# Fitting a minibinder to a phage tail terminator protein

A helical tyrosine is the landmark of this site on a phage tail terminator family protein from Negativicutes. Beside it, a phenylalanine and two leucines form a nonpolar patch bordered by charged residues, mostly positive.

Target sequence: MLSVINIIKVLTETIEENFPGYPVNDRDVEENFPRPSSFIDVETVTGDNVTPEYVRETSQLVLYFFATDNYRGFLDLLKIKDKLLEILNLPLEIKDDSGNVLAHVTFDEVNVNIEKADKALTCGMTSVLIQQRNEDDDIPMMEDLDVNLHEEE

Starting binder, 71 residues: MTEEEEYQEVLYYFRRLIREAEENPDEPPSESDKDSVSYLYGVLLKMLEKRGDEEAIKEVTREYNEYFANN

Here is the predicted structure of the unmutated complex.
């Protein structure tokens, strides 16, 4: 079953592909990030049942971009803002190792702000992932006896 | 990128932020947008002073003052 961890991975890949000058930092390793760089922060994760068969995971995420402290870095942030609004307007695909699409993630309430004093950009968003509940081990409803009796295990 | 290309890029973003505020009168610009306009204005002034372009300085200054008078 997919989770916000899979969303963070696809966002990391998206950032690295579209903004190669802004590598994504690992929060567990550093408190003072080098520049230029980027970071993905998870503020909240909420799940609910849409139906008995489908669950929705909603995550409040913030992307950070830290530019070089000069006007060229500031121009980078303006370009990053444009590109983020374009990218996050469309669903992102979560894929397996073979390239098969497992799910789509959509983003709502995308809000991009630039802090000129720190030469930093923040992009807040609500990510939405809807997927079928993972219940492969349920007891077969009725035809257990006629054709196949065994699973599994 | 040449100095002319950099100047045109700074000018483009400065003017685009101003025009976006004009085109969306029901949504005042954010403090982030205002900070961006102010920062780019400072950059433009330095570039234009180096070039000696007094008419361009007057023009971007008028655009800057009008933006903050309206927002």
């Amino acid at each position: 079953m997919l989770s916000v961890i899979n969303i963070i991975k696809v966002l990391t890949e998206t950032i690295e592909e579209n903004f190669p000058g802004y590598p994504v930092n690992d929060r567990d390793v550093e408190e003072n990030f080098p520049r230029p760089s980027s970071f993905i922060d998870v503020e909240t994760v909420t799940g609910d049942n849409v139906t008995p068969e489908y669950v929705r995971e909603t995550s409040q995420l913030v992307l950070y971009f830290f530019a070089t402290d000069n006007y060229r870095g500031f121009l980078d942030l303006l370009k990053i803002k444009d590109k983020l609004l374009e990218i996050l307007n469309l669903p992102l695909e979560i894929k397996d190792d073979s390239g098969n699409v497992l799910a789509h993630v959509t983003f709502d309430e995308v809000n991009v702000n630039i802090e000129k004093a720190d030469k930093a950009l923040t992009c807040g968003m609500t990510s939405v992932l809807i997927q079928q509940r993972n219940e492969d081990d349920d007891i077969p409803m009725m035809e257990d006896l006629d054709v196949n009796l065994h699973e599994e295990e | 990128m040449t100095e002319e290309e950099e100047y045109q890029e700074v000018l483009y973003y400065f003017r685009r932020l101003i025009r976006e505020a004009e085109e969306n009168p029901d949504e005042p610009p954010s403090e982030s947008d205002k900070d961006s306009v102010s920062y780019l204005y400072g950059v433009l002034l330095k570039m234009l002073e180096k070039r000696g372009d007094e008419e361009a300085i007057k023009e971007v200054t008028r655009e800057y003052n009008e933006y903050f008078a309206n927002n």

All structures and outcomes here are computed from a structural model, so they are plausible but untested by experiment.

Two of the binder's three helices face the site. From helix 1, V10 and Y13 cover target Y71, L75, L78 and K79, while E6, E9 and R16 form salt bridges. Helix 2 runs from target N113 past F74 to Y71. Each candidate is made from, and compared with, the best design so far.

## Candidate 1

The substitutions are S to F at position 32 and S to M at position 36, both in helix 2. S32 touches target N113 and hydrogen-bonds to the I114 backbone, while S36 rests against target F74. The result is a far poorer predicted binder, with no reliable placement on the target. Large nonpolar side chains may not fit here, and phenylalanine lacks serine's hydrogen-bonding hydroxyl.

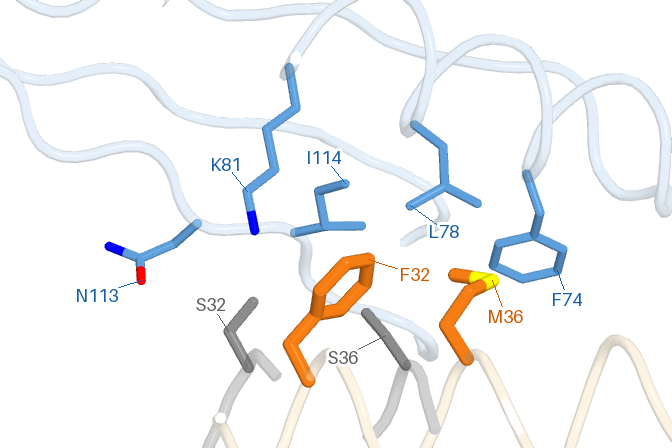
S to F at position 32 and S to M at position 36, old side chains gray and new orange, with target F74, N113 and I114 in blue. These views use one predicted model apiece and draw its polar contacts as dashes; a bond that most other predictions lack is treated as absent in the text.

## Candidate 2

Helix 2 takes S to A at position 38 and Y to Q at position 39. S38 only grazes target K116, whereas Y39 lies against target Y71, F74, K116 and K119 and hydrogen-bonds to the Y71 backbone. This is expected to be a weaker binder, and its position is uncertain. Losing the broad aromatic ring seems the likelier cause.

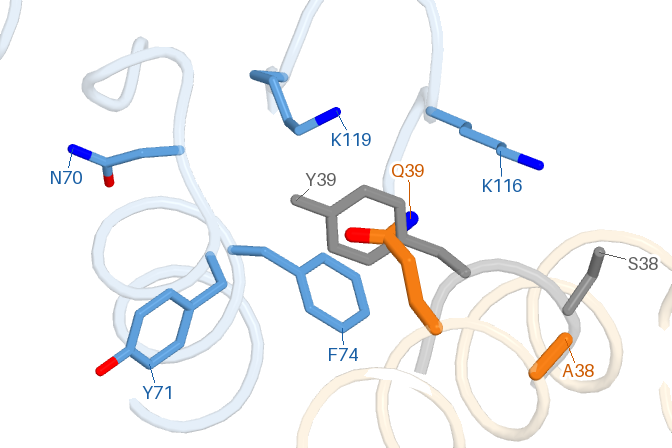
Y to Q at position 39 and S to A at position 38, near target Y71, F74 and K116.

## Candidate 3

S to N at position 32 and S to T at position 36 alter the serines facing target N113, I114 and F74, while E to D at position 66 lies outside the interface. Predicted binding is about the same, so the starting design stays. N32 keeps the backbone hydrogen bond and adds packing against target I114, and T36 still meets F74, but binder Y39 loses its packing with target Y71. Compact polar residues appear tolerated.

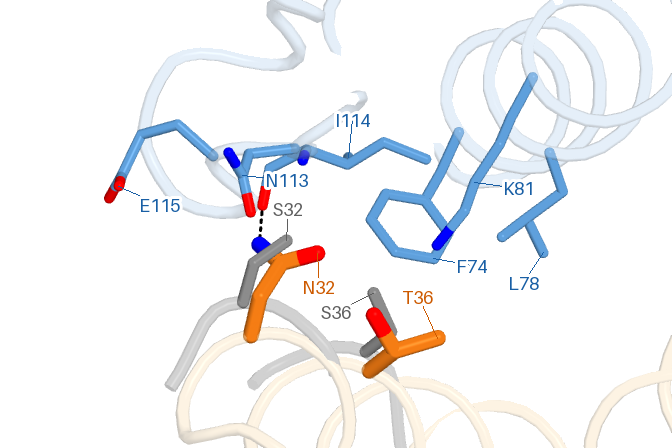
S to N at position 32 and S to T at position 36, near target F74, N113 and I114.

## Candidate 4

This candidate combines Y to R at position 13, D to Q at position 35 and Y to V at position 39. Y13 covers target L75, L78 and K79 and hydrogen-bonds to D82, D35 touches target K116, and Y39 meets the target's aromatic pair, Y71 and F74. It is a much poorer predicted binder and cannot be placed reliably. Removing both rings probably strips away much of the nonpolar contact.

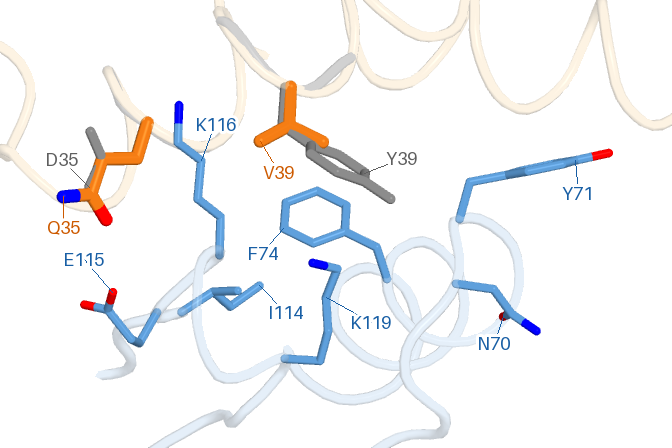
Y to V at position 39 and D to Q at position 35, overlaid on the earlier pose near target Y71, F74 and K116.

## Candidate 5

E to W at position 9 and R to H at position 16 replace the salt-bridge partners of target K79 and D82. S to Q at position 30 changes a loop residue that brushes target N113. A far weaker binder is expected. No clear binding arrangement emerges, perhaps because those charge pairs help align helix 1.

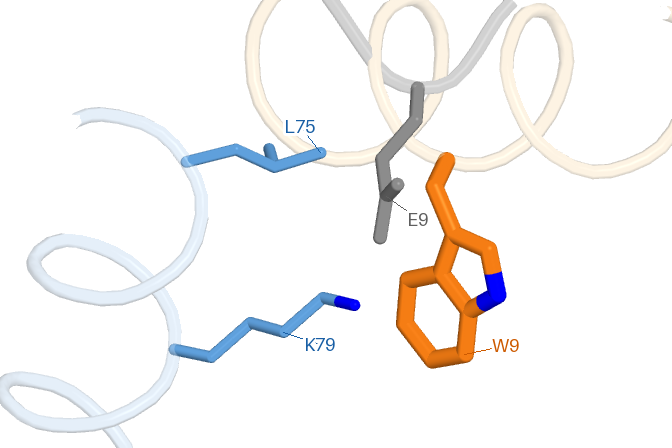
E to W at position 9, beside target L75 and K79.

## Candidate 6

Next come S to K at position 32, by target N113 and I114, and M to Y at position 47, against target Y71. This is a poorer predicted binder, with unresolved contacts. Lysine may be unwelcome near a lysine-rich surface, or a rigid ring may fit less easily than flexible methionine.

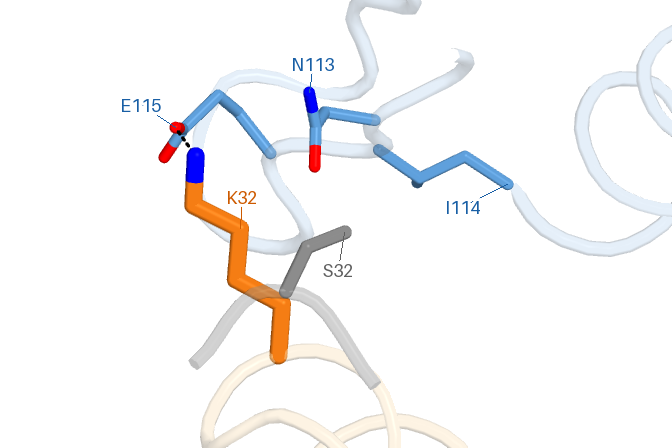
S to K at position 32, beside target N113, I114 and E115.

## Candidate 7

Here the substitutions are L to F at position 17, S to N at position 32 and E to T at position 54. Of the old residues, only S32 steadily touches the target, at N113 and I114. The candidate is a comparable predicted binder and is not kept. F17 reaches target L78 and N32 retains the hydrogen bond, but binder D33, Y39 and L40 lose contact with target K81, K119 and L78, respectively. Gains and losses may cancel.

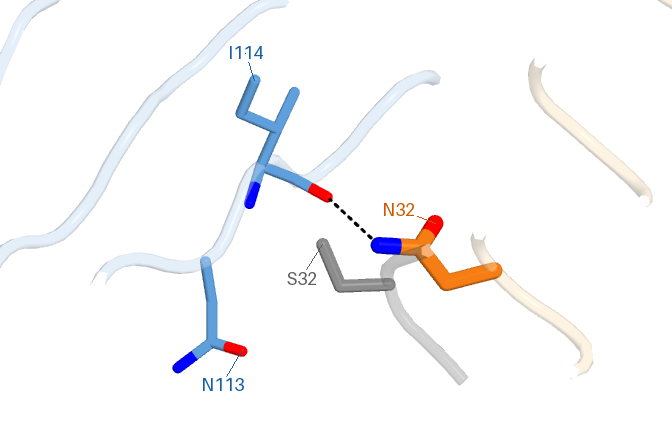
S to N at position 32, beside target N113 and I114.

## Candidate 8

Each helix receives one substitution: Y to F at position 7, L to A at position 48 and E to L at position 63. None of the old residues has a lasting target contact. Predicted binding is essentially unchanged, and the starting design remains. The new residues also stay clear of the target, which probably explains the indifference.

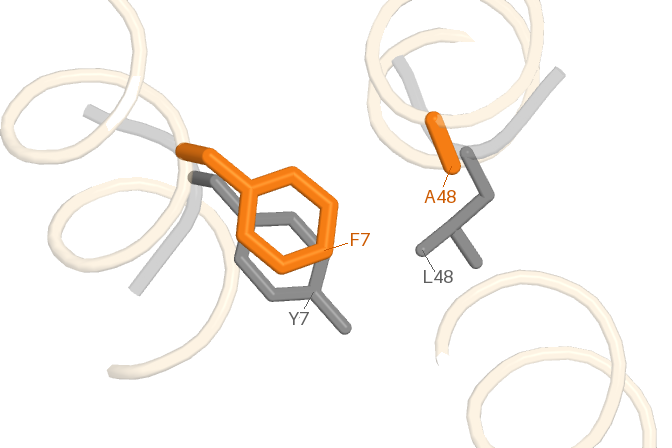
Y to F at position 7 and L to A at position 48, with no target residue near enough to draw.

## Candidate 9

Y to E at position 13 joins S to N at position 32 and M to Y at position 47. The old residues meet the target around L78, N113 and Y71, respectively. The combination is expected to be a much weaker binder, and its placement is unclear. Since N32 is tolerated in other candidates, suspicion falls on Y47 and on putting a carboxylate over the target's leucines, near its acidic D82.

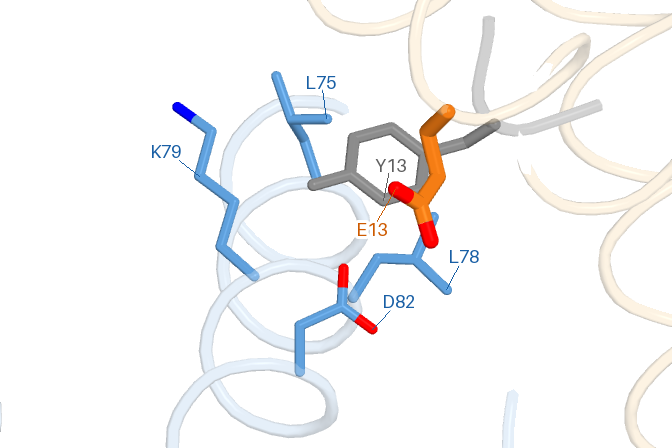
Y to E at position 13, among target L75, L78, K79 and D82.

## Candidate 10

The substitutions are E to I at position 6, D to Y at position 33 and S to I at position 36. E6 hydrogen-bonds to target Y71 and pairs with R72, D33 pairs with target K81, and S36 touches target F74. A far poorer predicted binder results, without a dependable pose. Lost charge pairing or crowding along helix 2 could be responsible.

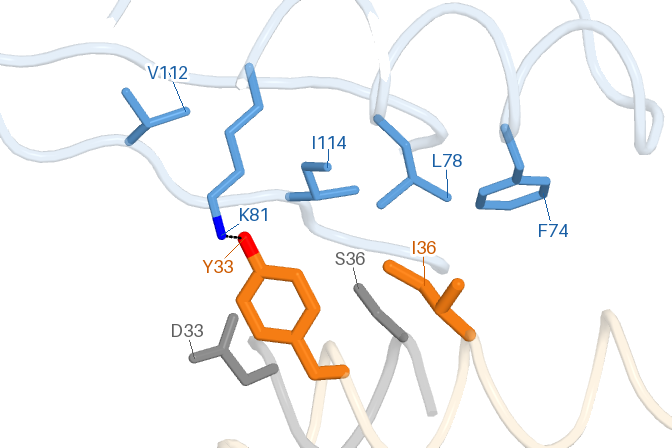
D to Y at position 33 and S to I at position 36, near target F74, L78 and K81.

## Candidate 11

Three serines change: S to N at position 32, S to N at position 36 and S to D at position 38. The first meets target N113 and I114, the second F74, and the third, faintly, K116. This is a better predicted binder and becomes the best design so far.

N32 adds packing against target I114 while keeping the hydrogen bond, N36 stays on target F74, and D38 forms a salt bridge with target K116. Because earlier candidates with N32 show no gain, the new charge pair or N36 is the more plausible contributor.

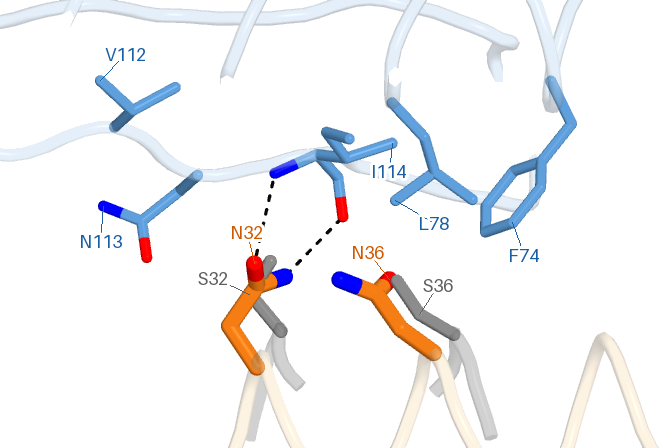
S to N at positions 32 and 36, near target F74, N113 and I114.

## Candidate 12

With those three carried forward, helix 2 takes D to E at position 35, L to Y at position 40 and V to L at position 43. D35 touches target K116, L40 covers target F74 and L78, and V43 meets target Y71. Expected binding is far weaker, with no trustworthy placement. Every replacement is larger, so together they may overfill a snug interface.

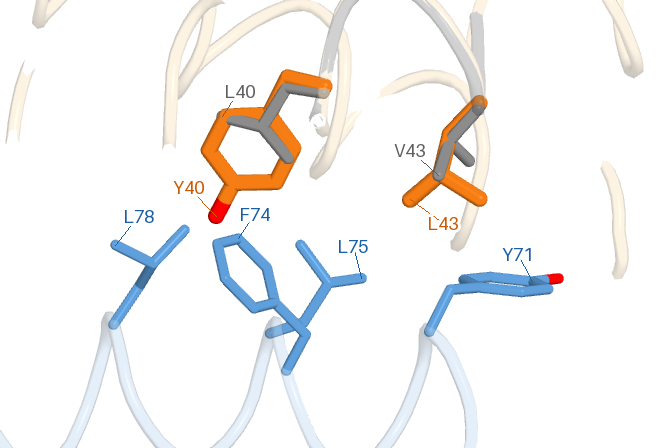
L to Y at position 40 and V to L at position 43, overlaid on the earlier pose near target Y71, F74 and L78.

## Candidate 13

This candidate has Y to V at position 13, N to D at position 32 and A to G at position 56. Y13 lies on target L78 and K79, N32 engages target N113 and I114, and A56 sits off the interface. It is a much poorer predicted binder whose contacts cannot be assigned. Valine's short reach, aspartate's lack of a side-chain hydrogen-bond donor and glycine's loosening of helix 3 could each contribute.

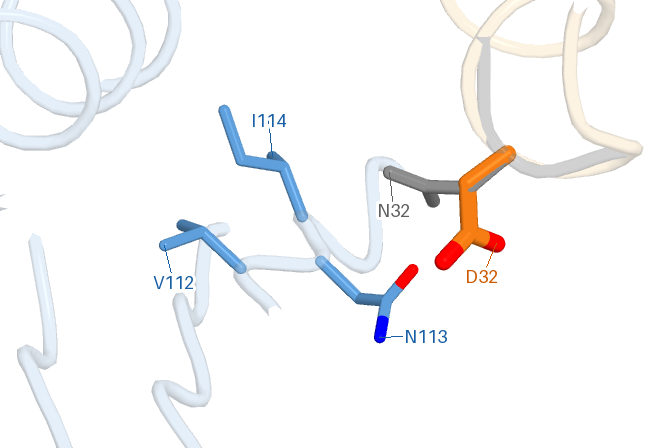
N to D at position 32, overlaid on the earlier pose beside target V112, N113 and I114.

## Candidate 14

The binder's N-terminal end receives M to P at position 1, E to P at position 3 and E to G at position 6. Only E6 has steady contacts, its hydrogen bond to target Y71 and salt bridge with R72. The result is a far better predicted binder, and all three substitutions are carried forward.

P1 now rests against target R72, P3 makes no lasting contact, and G6 merely skims target Y71 and R72. These contacts do not explain so large a gain. Proline and glycine strongly affect backbone shape, so the start of helix 1 may settle differently.

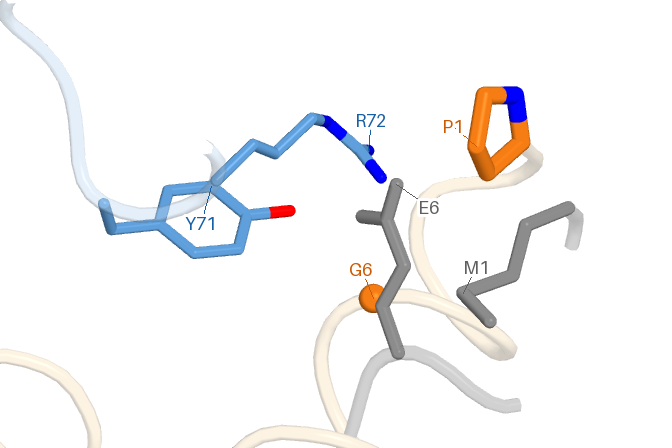
E to G at position 6 and M to P at position 1, beside target Y71 and R72.

## Candidate 15

D to G at position 35 changes a residue that now only grazes target K116, and N to D at position 65 changes one outside the interface. This is expected to be a stronger binder and becomes the best design so far.

G35 itself still makes little contact, but target K116 changes partners. It loses the salt bridge with binder D38, and gains a backbone hydrogen bond with N32 plus packing and a hydrogen bond with N36. Removing a side chain may give the lysine room, although D65 could also contribute.

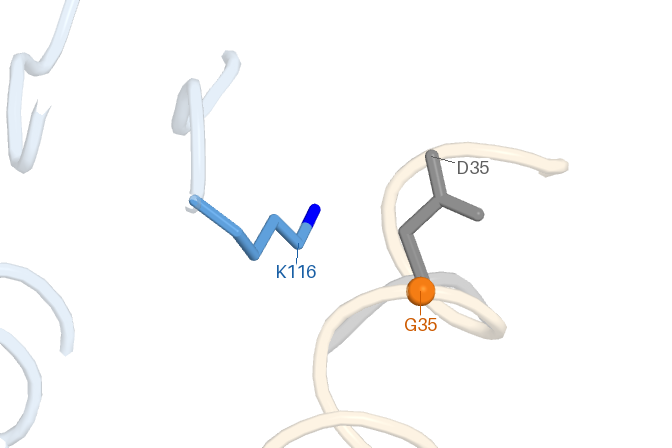
D to G at position 35, beside target K116.

## Candidate 16

R to A at position 16 replaces the partner of target D82, and Y to Q at position 39 replaces the ring among target Y71, F74, K116 and K119. A far poorer predicted binder follows, with no settled pose. Q39 also appears in candidate 2, strengthening the case for the ring, though neither candidate isolates it.

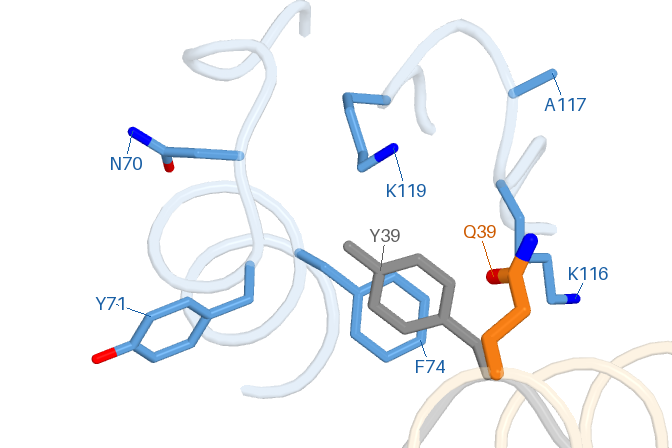
Y to Q at position 39, overlaid on the earlier pose near target Y71, F74, K116 and K119.

## Candidate 17

E to W at position 9 accompanies Y to V at position 39. E9 touches target L75 and pairs with K79, while Y39 has the same four neighbours. The design is expected to be a much weaker binder, and its orientation is doubtful. It probably suffers from giving up a salt bridge and a broad packing surface together.

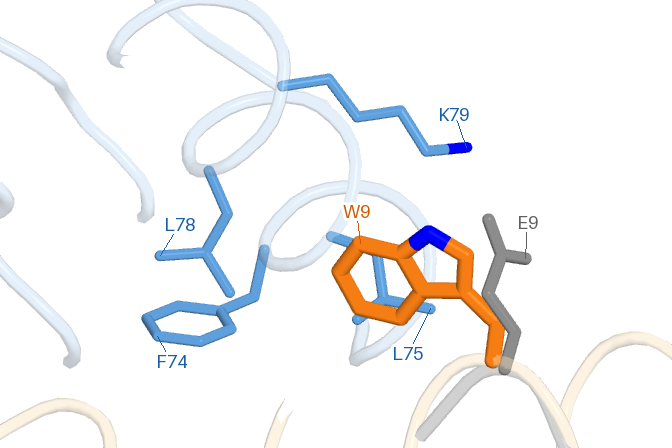
E to W at position 9, overlaid on the earlier pose near target L75 and K79.

## Candidate 18

The substitutions are E to D at position 9, N to R at position 32 and N to D at position 36. E9 pairs with target K79, N32 hydrogen-bonds to target I114 and K116, and N36 contacts target F74, L78 and K116. This is a far poorer predicted binder, with no credible placement. D9 may fall short of its partner, R32 may be too bulky, and D36 may bury a charge against nonpolar residues.

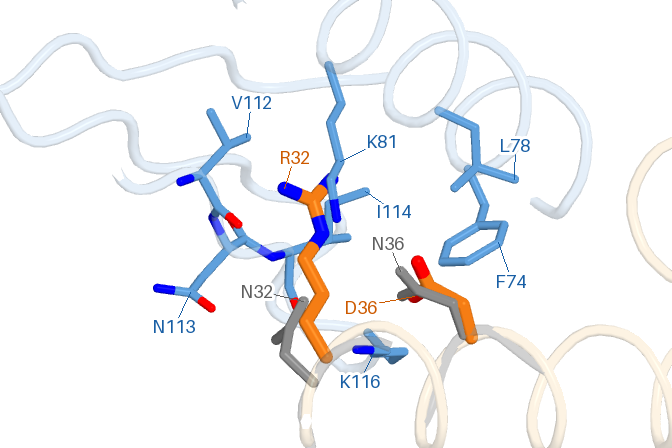
N to D at position 36 and N to R at position 32, overlaid on the earlier pose near target F74, I114 and K116.

## Candidate 19

G to D at position 6 adds a side chain beside target Y71 and R72. N to S at position 36 shortens the residue touching target F74, L78 and K116. A far weaker binder is expected, so neither substitution is kept.

D6 touches and hydrogen-bonds to target Y71 and pairs with R72, and binder D38 regains its bridge to target K116. However, S36 retains only target F74, N32 loses its bond to target K116, and Y13 slips off target L75. The added salt bridges apparently cannot repay these losses, perhaps because exposed charges are already well satisfied by water.

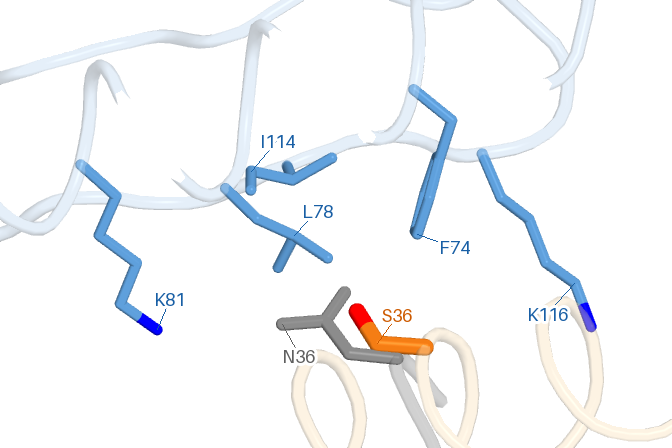
N to S at position 36, near target F74, L78 and K116.

## The resulting design

Candidate 15 is the best overall and a far better predicted binder than the start. It carries P1, P3, G6, N32, G35, N36, D38 and D65.

Final sequence: PTPEEGYQEVLYYFRRLIREAEENPDEPPSENDKGNVDYLYGVLLKMLEKRGDEEAIKEVTREYDEYFANN

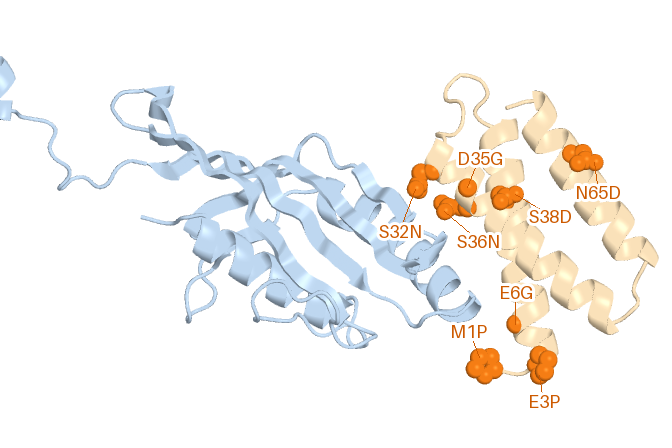
The final complex, with the target pale blue, the binder pale orange and side chains that differ from the start as orange spheres.

## What this target wants

The predictions favor covering target Y71, F74, L75 and L78 with aromatic rings at binder positions 13 and 39, supported by nonpolar V10, L40, V43 and M47. Around this core, they favor keeping binder E9, R16 and D33 opposite target K79, D82 and K81.

Near target I114 and K116, they favor compact, neutral hydrogen-bonding residues, namely asparagines at 32 and 36 with glycine at 35. Near target R72, prolines at 1 and 3 with glycine at 6 fare best, even though an acid at 6 offers a salt bridge.

Because the substitutions come in groups, these preferences remain inferences. The predictions argue against removing either interface tyrosine, enlarging positions 40 and 43 together, disturbing the charge pairs at 9 and 16, or placing bulky or charged side chains at 32 and 36.